Side-chain recognition at the helix and strand face of a nucleotidyl transferase domain

The binder covered a surface with two parts: a helix presenting aromatic and aliphatic side chains between acidic ones, and a neighboring strand that ran through a loop into a short helix. This surface belonged to a polymerase nucleotidyl transferase domain-containing protein from a Verrucomicrobiota bacterium, and its partner was a 65-residue minibinder.

Target sequence: MNIDAASLREPLTNICQRFRVERIYLFGSAADGRFDSERSDLDFLVTLEEQPPGEYADNYLGLAQALEKLFGRPADLVTEGSIRNPYFRETVFGTRQLLYDRRDEKAIA

Starting binder sequence: MSERERRILERYGRRLRKFPGVVRAVSLGRADERDLKAIAERLGFASVGDFKEAARIVRREIRAR

Here is the predicted structure of the unmutated complex.
Amino acid sequence: MNIDAASLREPLTNICQRFRVERIYLFGSAADGRFDSERSDLDFLVTLEEQPPGEYADNYLGLAQALEKLFGRPADLVTEGSIRNPYFRETVFGTRQLLYDRRDEKAIA
Amino acid sequence: MSERERRILERYGRRLRKFPGVVRAVSLGRADERDLKAIAERLGFASVGDFKEAARIVRREIRAR
């Protein structure tokens, strides 16, 4: 599956709106466009809107399932606050590619 | 696999296998503590510790296949 395919842009936007995503990036091997589509997991750096813990958990879990369904493979959700290992941080911030930003959608509308 | 681990798989395995990416992130220490707390509570775990343990066991089972 081609992660950058234009046909995936609209479904991804709908998912992000439904689950109250502020921003989401793809990172790691999938972000360089050369990942092995048969075997690679997808890694997402995600920020959800501020919300009560129960609603946050529901949206986090729903987002994870929706992304896995859309892309047909496991999707790891990582938040910025969870990144404590400096080598992992370098990988995430060195490879990340923006997929959705809520502020860009608001500016368009 | 220990009897405790088998009981954890029996009680939580099907539930956790719905979220393989979440299981992976948690087992690799890539989940924020706030996220862990909220998710563990939502999934019916008594503690974050129990959730982390179950995630590691489920991931090990997934990787064994």
């Amino acid at each position: 599956m081609n992660i950058d395919a234009a046909s995936l842009r609209e479904p991804l936007t709908n998912i992000c709106q439904r689950f109250r995503v502020e921003r989401i990036y793809l990172f790691g091997s999938a972000a360089d466009g050369r990942f092995d589509s048969e075997r690679s997991d997808l890694d997402f750096l995600v920020t959800l809107e501020e919300q009560p813990p129960g609603e946050y958990a529901d949206n986090y879990l729903g987002l994870a399932q929706a992304l896995e369904k859309l892309f047909g493979r496991p999707a790891d959700l990582v938040t910025e606050g969870s990144i404590r290992n400096p080598y992992f941080r370098e990988t995430v911030f060195g490879t990340r590619q923006l997929l959705y930003d809520r502020r860009d959608e608001k500016a368009i509308a | 696999m220990s009897e405790r681990e088998r009981r954890i798989l029996e009680r939580y395995g099907r539930r956790l296998r719905k979220f393989p990416g979440v299981v992976r992130a948690v087992s690799l220490g890539r989940a924020d503590e706030r996220d862990l707390k909220a998710i563990a509570e939502r999934l019916g775990f008594a503690s974050v510790g129990d959730f982390k343990e179950a995630a590691r066991i489920v991931r090990r089972e997934i990787r064994a296949r």

On the target, the helical part ran from Pro53 to Glu68 and included Tyr56, Tyr60 and Leu61. The strand ran from Ala75 to Val78 and was followed by Thr79, Gly81 and Ser82, while Asp41 and Asp43 added negative charge nearby. All structures and binding effects described here were computed, not measured. Each mutant was made from the incumbent, the best design up to that point, and compared with it.

(1) Ala31→Ile/Ala38→Ile. In the starting binder, loop residue Ala31 grazed the target's Ser82, and Ala38 in the third helix rested on its Pro53. The calculation favored this mutant, which became the incumbent. Ile31 lightly touched the target's Tyr60, Leu77, Thr79 and Ser82, and Ile38 reached Ala57 as well as Pro53. Extra nonpolar surface probably helped, though neither swap could be credited alone.

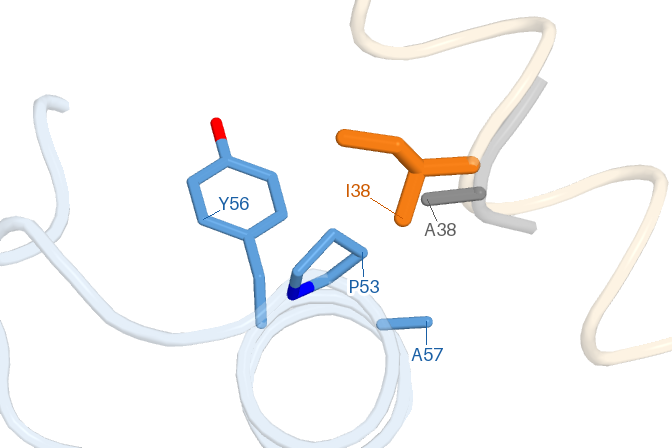
Ala38→Ile beside the target's Pro53, Tyr56 and Ala57, with the old side chain in gray, the new one in orange and target residues in blue. In every panel, a dashed line is a polar contact in that particular model; some don't hold up in repeat predictions, and the text doesn't count them.

(2) Lys18→Phe/Phe19→Trp/Leu43→Val. Lys18 brushed the target's Gln65 and Glu68, Phe19 lay against Leu61 and Gln65, and Leu43 also met Leu61. The modelled interaction became much weaker. Phe18 made a backbone hydrogen bond to the target's Gln65 and Trp19 kept the same partners, but Val43 scarcely reached Leu61. The shorter side chain may have left that leucine poorly covered.

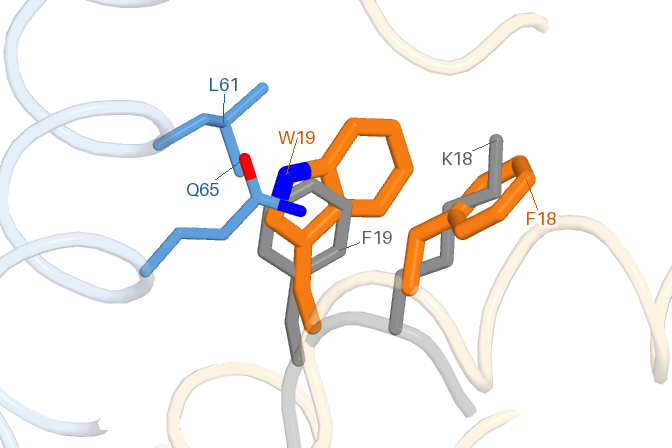
Phe19→Trp and Lys18→Phe with the target's Leu61 and Gln65.

(3) Lys18→Tyr/Asp35→Met/Arg42→Lys. Lys18 made only glancing contact, Asp35 hydrogen-bonded to the target's Tyr56 and Thr79, and Arg42 lay over Ala57 and Asp58, forming a salt bridge with the latter. The predicted effect was strongly negative. Tyr18 remained peripheral, and Lys42 kept the salt bridge with less packing. Met35 lay against the target's Tyr56 and Tyr60 without the hydrogen bonds, a loss that new backbone bonds from the binder's Arg30 and Asp32 to Thr79 apparently did not offset.

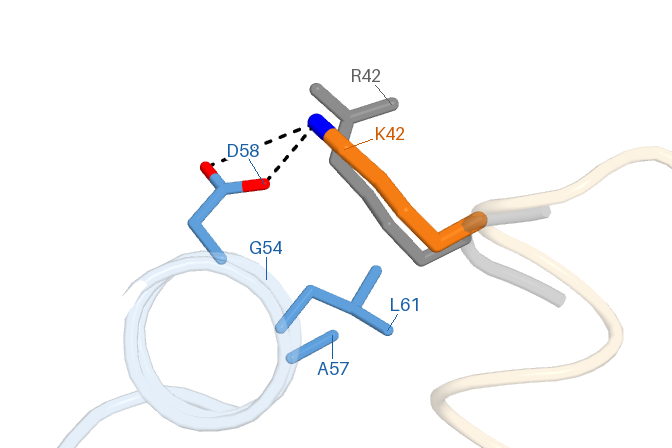
Arg42→Lys near the target's Gly54, Ala57, Asp58 and Leu61.

(4) Ala25→Thr/Ile39→Val/Ile57→Val. Ala25 just reached the target's Leu77, Ile39 leaned on its Tyr60, and the binder's Ile57 had no stable contact. The modelled interaction grew stronger, and this mutant replaced the incumbent. Thr25 hydrogen-bonded to the target's Asp76 and the backbone of Leu77, Val39 met both Tyr60 and Leu61, and Val57 stayed clear of the interface. The binder's Arg30 and Asp32 also gained backbone bonds to the target's Thr79. A small hydroxyl-bearing side chain plausibly suited the polar strand edge, although its contribution was not isolated.

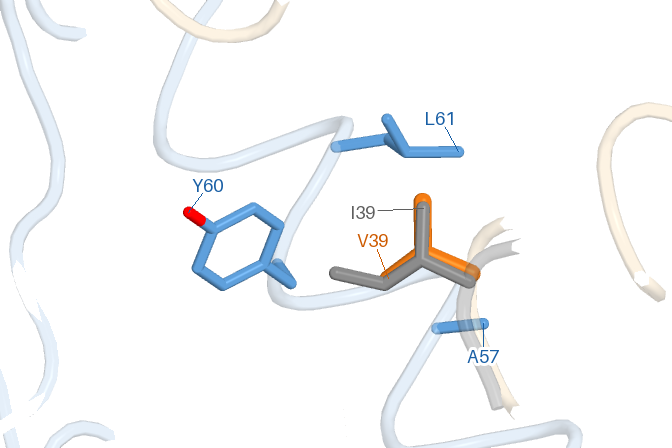
Ile39→Val against the target's Ala57, Tyr60 and Leu61.

(5) Thr25→Ile/Arg42→Met. Thr25 was bonded to the target's Asp76 and Leu77, and Arg42 paired with its Asp58. This mutant was disfavored by the calculation. Ile25 merely rested on the target's Asp76, and Met42 covered Gly54, Ala57 and Asp58 with no salt bridge. The binder's Val22 and Arg30 lost contacts too. Both swaps put a nonpolar group against a carboxylate, which likely explained the decline.

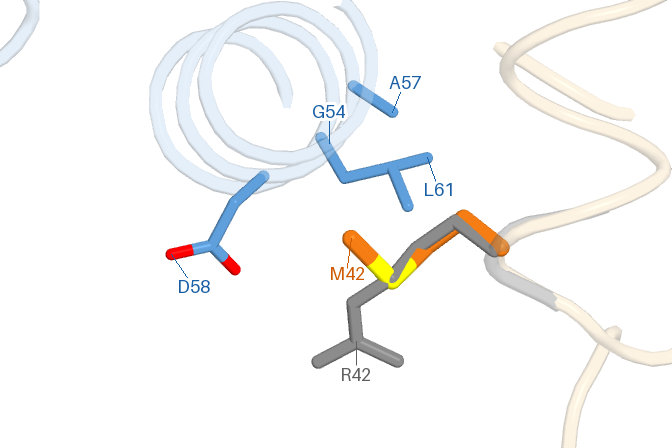
Arg42→Met with the target's Gly54, Ala57, Asp58 and Leu61.

(6) Phe19→Val/Arg34→Tyr. Phe19 spanned the target's Leu61 and Gln65, while Arg34 made slight contact with its Glu50. The predicted effect was negative. Val19 reached only Gln65, and Tyr34 found no lasting partner. Uncovering the target's Leu61 and removing a positive charge near Glu50 could each have contributed.

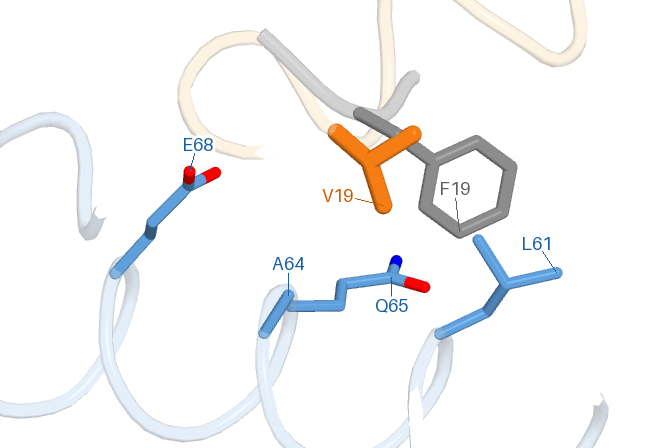
Phe19→Val facing the target's Leu61, Ala64, Gln65 and Glu68.

(7) Gly21→Glu/Asp32→Glu/Ile38→Phe. The backbone of Gly21 bonded to the target's Glu68, Asp32 bonded to Thr79 and lay against Gly81 and Ser82, and Ile38 covered Pro53 and Ala57. The calculation strongly disfavored the combination. Glu32 kept its contacts and added a bond to the target's Gly81 backbone, while Phe38 traded Ala57 for Tyr56. Glu21 met the target's Ala64 and Ala75 but lost the bond to Glu68 and brought a like charge close to it, and the binder's Pro20 parted from Glu68 as well. Repulsion was the most evident suspect.

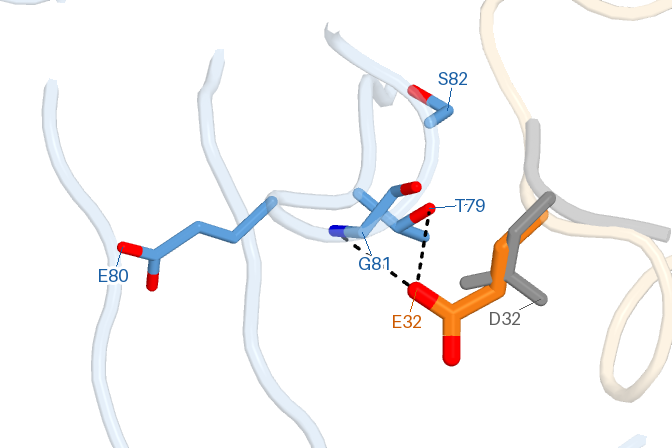
Asp32→Glu beside the target's Thr79, Glu80, Gly81 and Ser82.

(8) Thr25→His/Leu28→Phe/Arg42→Ile. Thr25 bonded to the target's Asp76 and Leu77, Leu28 skimmed Asp76, and Arg42 formed the salt bridge to Asp58. The predicted effect was severely negative. The binder could not be placed reliably, so no new contacts could be assigned. Crowding at the strand and removal of the charge at position 42 were possible causes only.

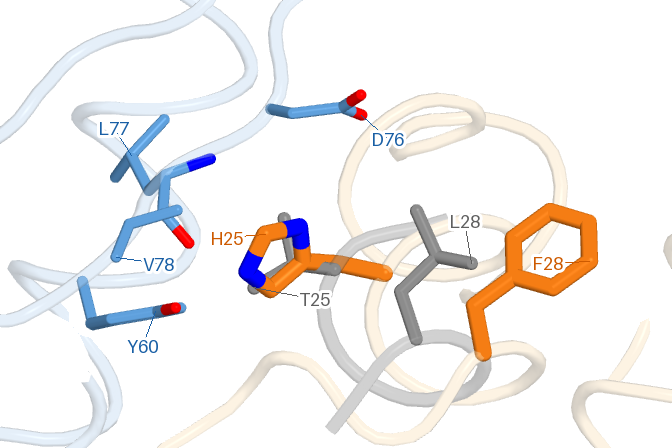
Thr25→His and Leu28→Phe with the target's Tyr60, Asp76, Leu77 and Val78.

(9) Ile38→Ala/Ile62→Leu. Ile38 lay on the target's Pro53 and Ala57, and Ile62 in the binder's fourth helix had no steady partner. The predicted effect was positive, making this mutant the incumbent. Ala38 touched only Pro53, and Leu62 remained outside the interface. The binder's Asp32 gained a bond to the target's Ser82 backbone, while Arg30 lost a salt bridge to Asp76. These contacts did not clearly explain the gain, but they suggested that the bulk added at position 38 in mutant 1 was dispensable.

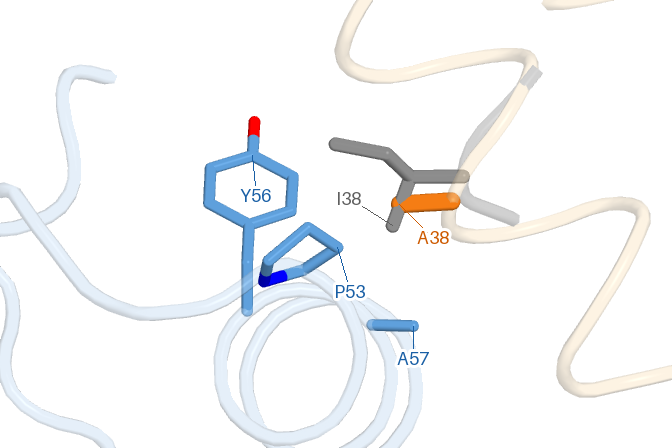
Ile38→Ala next to the target's Pro53, Tyr56 and Ala57.

(10) Phe19→Tyr/Thr25→Trp/Arg30→Lys. Phe19 covered the target's Leu61 and Gln65, and Thr25 bonded to the Leu77 backbone. Arg30 lay across the target's Val78 and Phe88, with its backbone bonded to Thr79 and Ser82. The modelled interaction weakened sharply. Tyr19 kept its partners, and Trp25 engaged the target's Asp76 and Val78 in place of Leu77, but Lys30 retained only a faint touch on Ser82. The binder's Pro20, Val22 and Arg24 each lost a contact, suggesting a disturbance that spread along the interface.

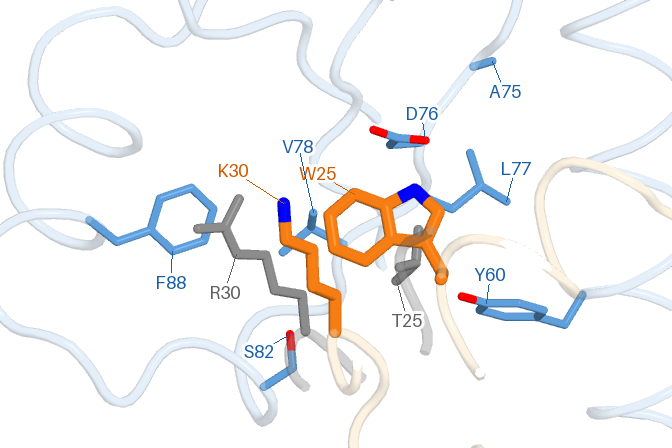
Thr25→Trp and Arg30→Lys among the target's Tyr60, Ala75, Asp76, Leu77, Val78, Ser82 and Phe88.

(11) Phe19→Trp/Arg30→Trp. Phe19 rested on the target's Leu61 and Gln65, and Arg30 engaged its Val78, Thr79, Ser82 and Phe88. This pair was heavily disfavored by the calculation. Both tryptophans preserved the earlier contacts, backbone bonds included, so the contacts left the result unexplained. The loss of a positive charge near an acidic surface may have mattered, as may Trp19, which was also present in mutant 2.

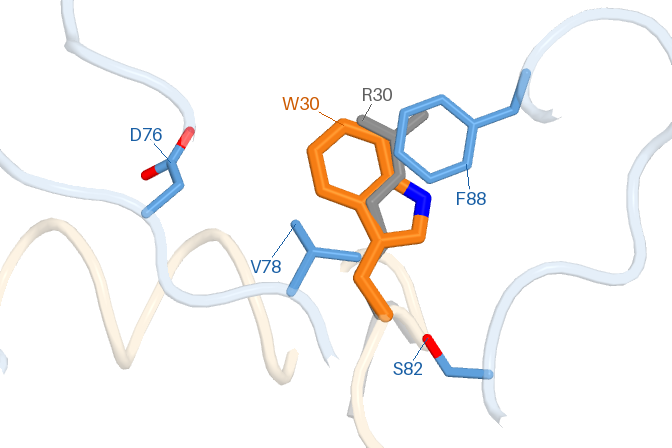
Arg30→Trp with the target's Asp76, Val78, Ser82 and Phe88.

(12) Ala38→Phe/Val39→Leu. Ala38 sat on the target's Pro53, and Val39 fitted against its Ala57, Tyr60 and Leu61. The modelled interaction got weaker. Phe38 added the target's Tyr56 and Leu39 kept the same neighbors, yet the binder's Arg30 and Asp32 lost their backbone bonds to Thr79. Greater bulk on the third helix may have shifted the adjoining loop.

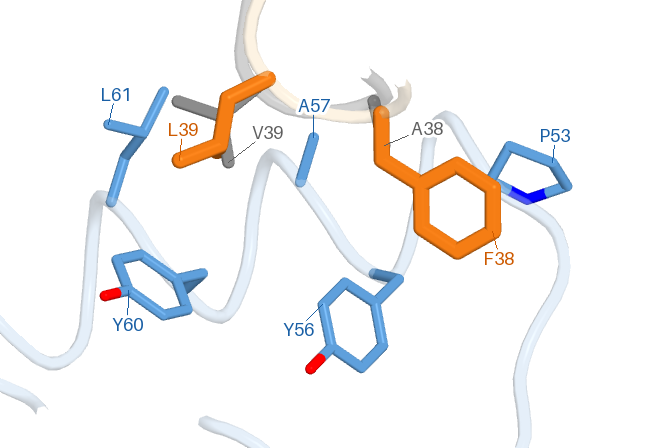
Val39→Leu and Ala38→Phe against the target's Pro53, Tyr56, Ala57, Tyr60 and Leu61.

(13) Pro20→Tyr/Asp32→His. Pro20 touched the target's Glu68 and Pro74, while Asp32 lay on Gly81 and bonded to Thr79 and the Ser82 backbone. The calculation disfavored the mutant by a wide margin. Tyr20 kept only the target's Pro74. His32 retained the Gly81 contact and its backbone bond to Thr79 but made neither side-chain bond. The ring was probably a poor substitute for a carboxylate as an acceptor here.

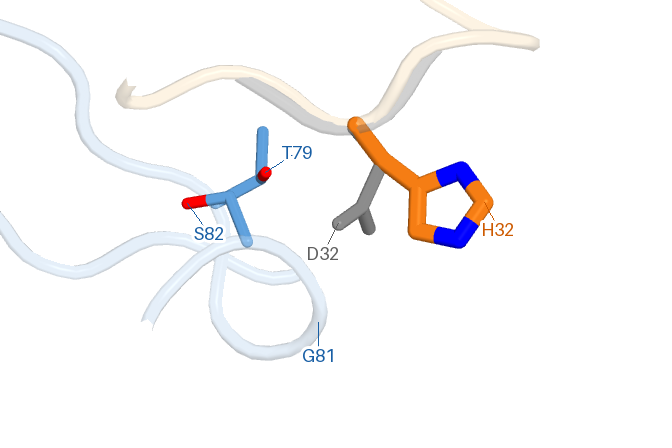
Asp32→His near the target's Thr79, Gly81 and Ser82.

(14) Val22→Phe/Ala38→His. Val22 nestled against the target's Tyr60 and Leu61, and Ala38 against its Pro53. A large negative effect was predicted. Both new residues kept those partners, and the binder's Thr25 and Arg30 gained polar contacts with the target's Asp76. However, Val39 lost its contact with Tyr60, and Arg24 its packing on Asp76. The larger rings may have pushed neighboring side chains out of place.

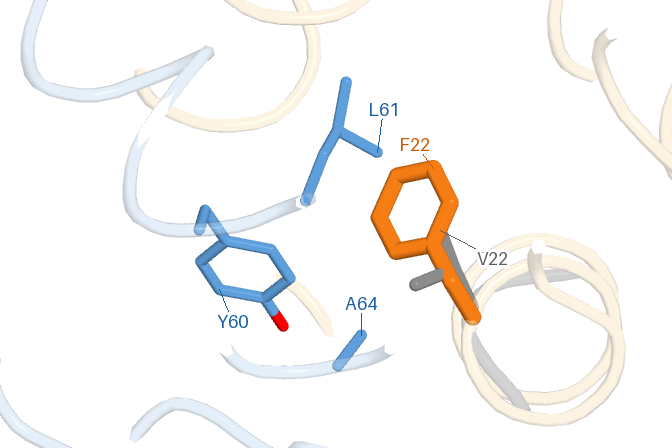
Val22→Phe with the target's Tyr60, Leu61 and Ala64.

(15) Thr25→Arg/Asp35→Gln. Thr25 bonded to the target's Leu77 backbone, and Asp35 both touched and bonded to its Tyr56. The modelled interaction was far weaker. Gln35 kept Tyr56 and added Thr79, while Arg25 gave up the Leu77 bond to stretch over the target's Asp76 and Val78 and bond to Ser82. The binder's Arg30 lost its Val78 contact and its backbone bond to Thr79, perhaps because the two arginines competed for the same space.

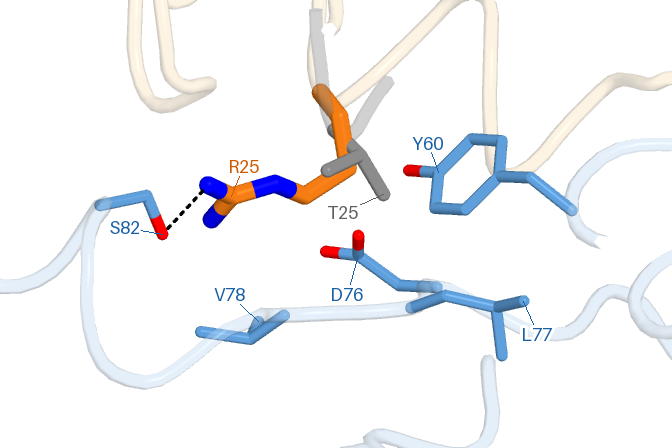
Thr25→Arg beside the target's Tyr60, Asp76, Leu77, Val78 and Ser82.

(16) Phe19→Leu/Arg30→Lys/Val39→Leu. Phe19 and Val39 lay along the target's helix, both touching Leu61, and Arg30 engaged its Val78, Thr79, Ser82 and Phe88. The calculation weighed heavily against this mutant. Both leucines kept the earlier partners, but Lys30 only brushed the target's Leu77, Val78 and Ser82. The binder's Pro20, Val22 and Arg24 lost the same contacts as in mutant 10, which pointed to the shared lysine without proving it responsible.

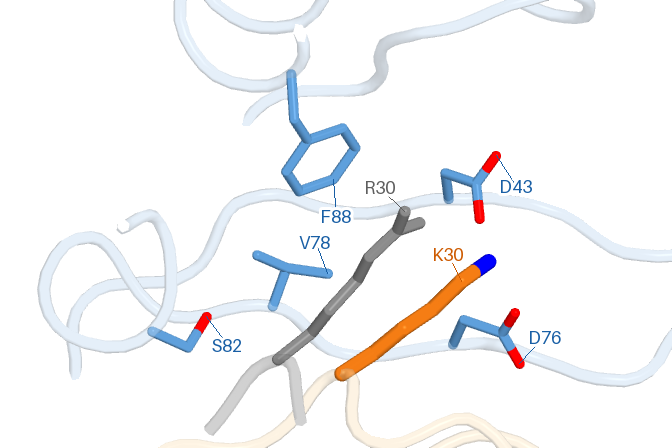
Arg30→Lys with the target's Asp43, Asp76, Val78, Ser82 and Phe88.

Mutant 9 was the best design overall. It differed from the start by Ala25→Thr/Ala31→Ile/Ile39→Val/Ile57→Val/Ile62→Leu, and its modelled interaction was much stronger, with a confidently predicted interface.

Final binder sequence: MSERERRILERYGRRLRKFPGVVRTVSLGRIDERDLKAVAERLGFASVGDFKEAARVVRRELRAR

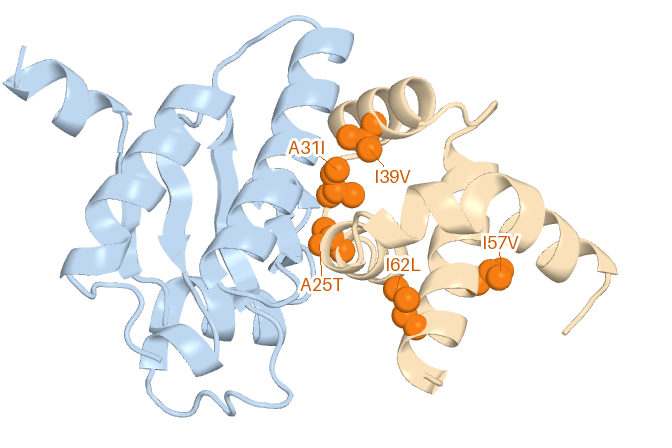
The final complex, with the target in pale blue, the binder in pale orange and the side chains that differ from the start as orange spheres.

Because the swaps always came in groups, the preferences at single positions remained inferences. Over the target's Tyr60 and Leu61, the predictions favored a close nonpolar cover from the binder's Phe19, Val22, Ile31, Val39 and Leu43, with a small residue at 38 against Pro53. Along the target's strand and loop, they favored compact hydrogen-bonding groups, Thr25 for the Leu77 backbone and Asp32 for Thr79 and Ser82, with Asp35 bonded to nearby Tyr56. Arginine was preferred at 30, across the target's Val78 and Phe88, and at 42, opposite Asp58. The binder's Arg24, never varied, paired with the target's Asp41, Asp43 and Asp76, while Pro20 and Gly21 fitted beside Glu68.

The predictions argued against an acidic residue at 21, large side chains at 22 and 25, aromatic rings at 38, lysine at 30, shortening to valine at 19 or 43, and nonpolar replacements for the polar residues at 25, 35 and 42. Added bulk was generally disfavored when it came at the cost of the binder's hydrogen bonds to the target's strand and loop.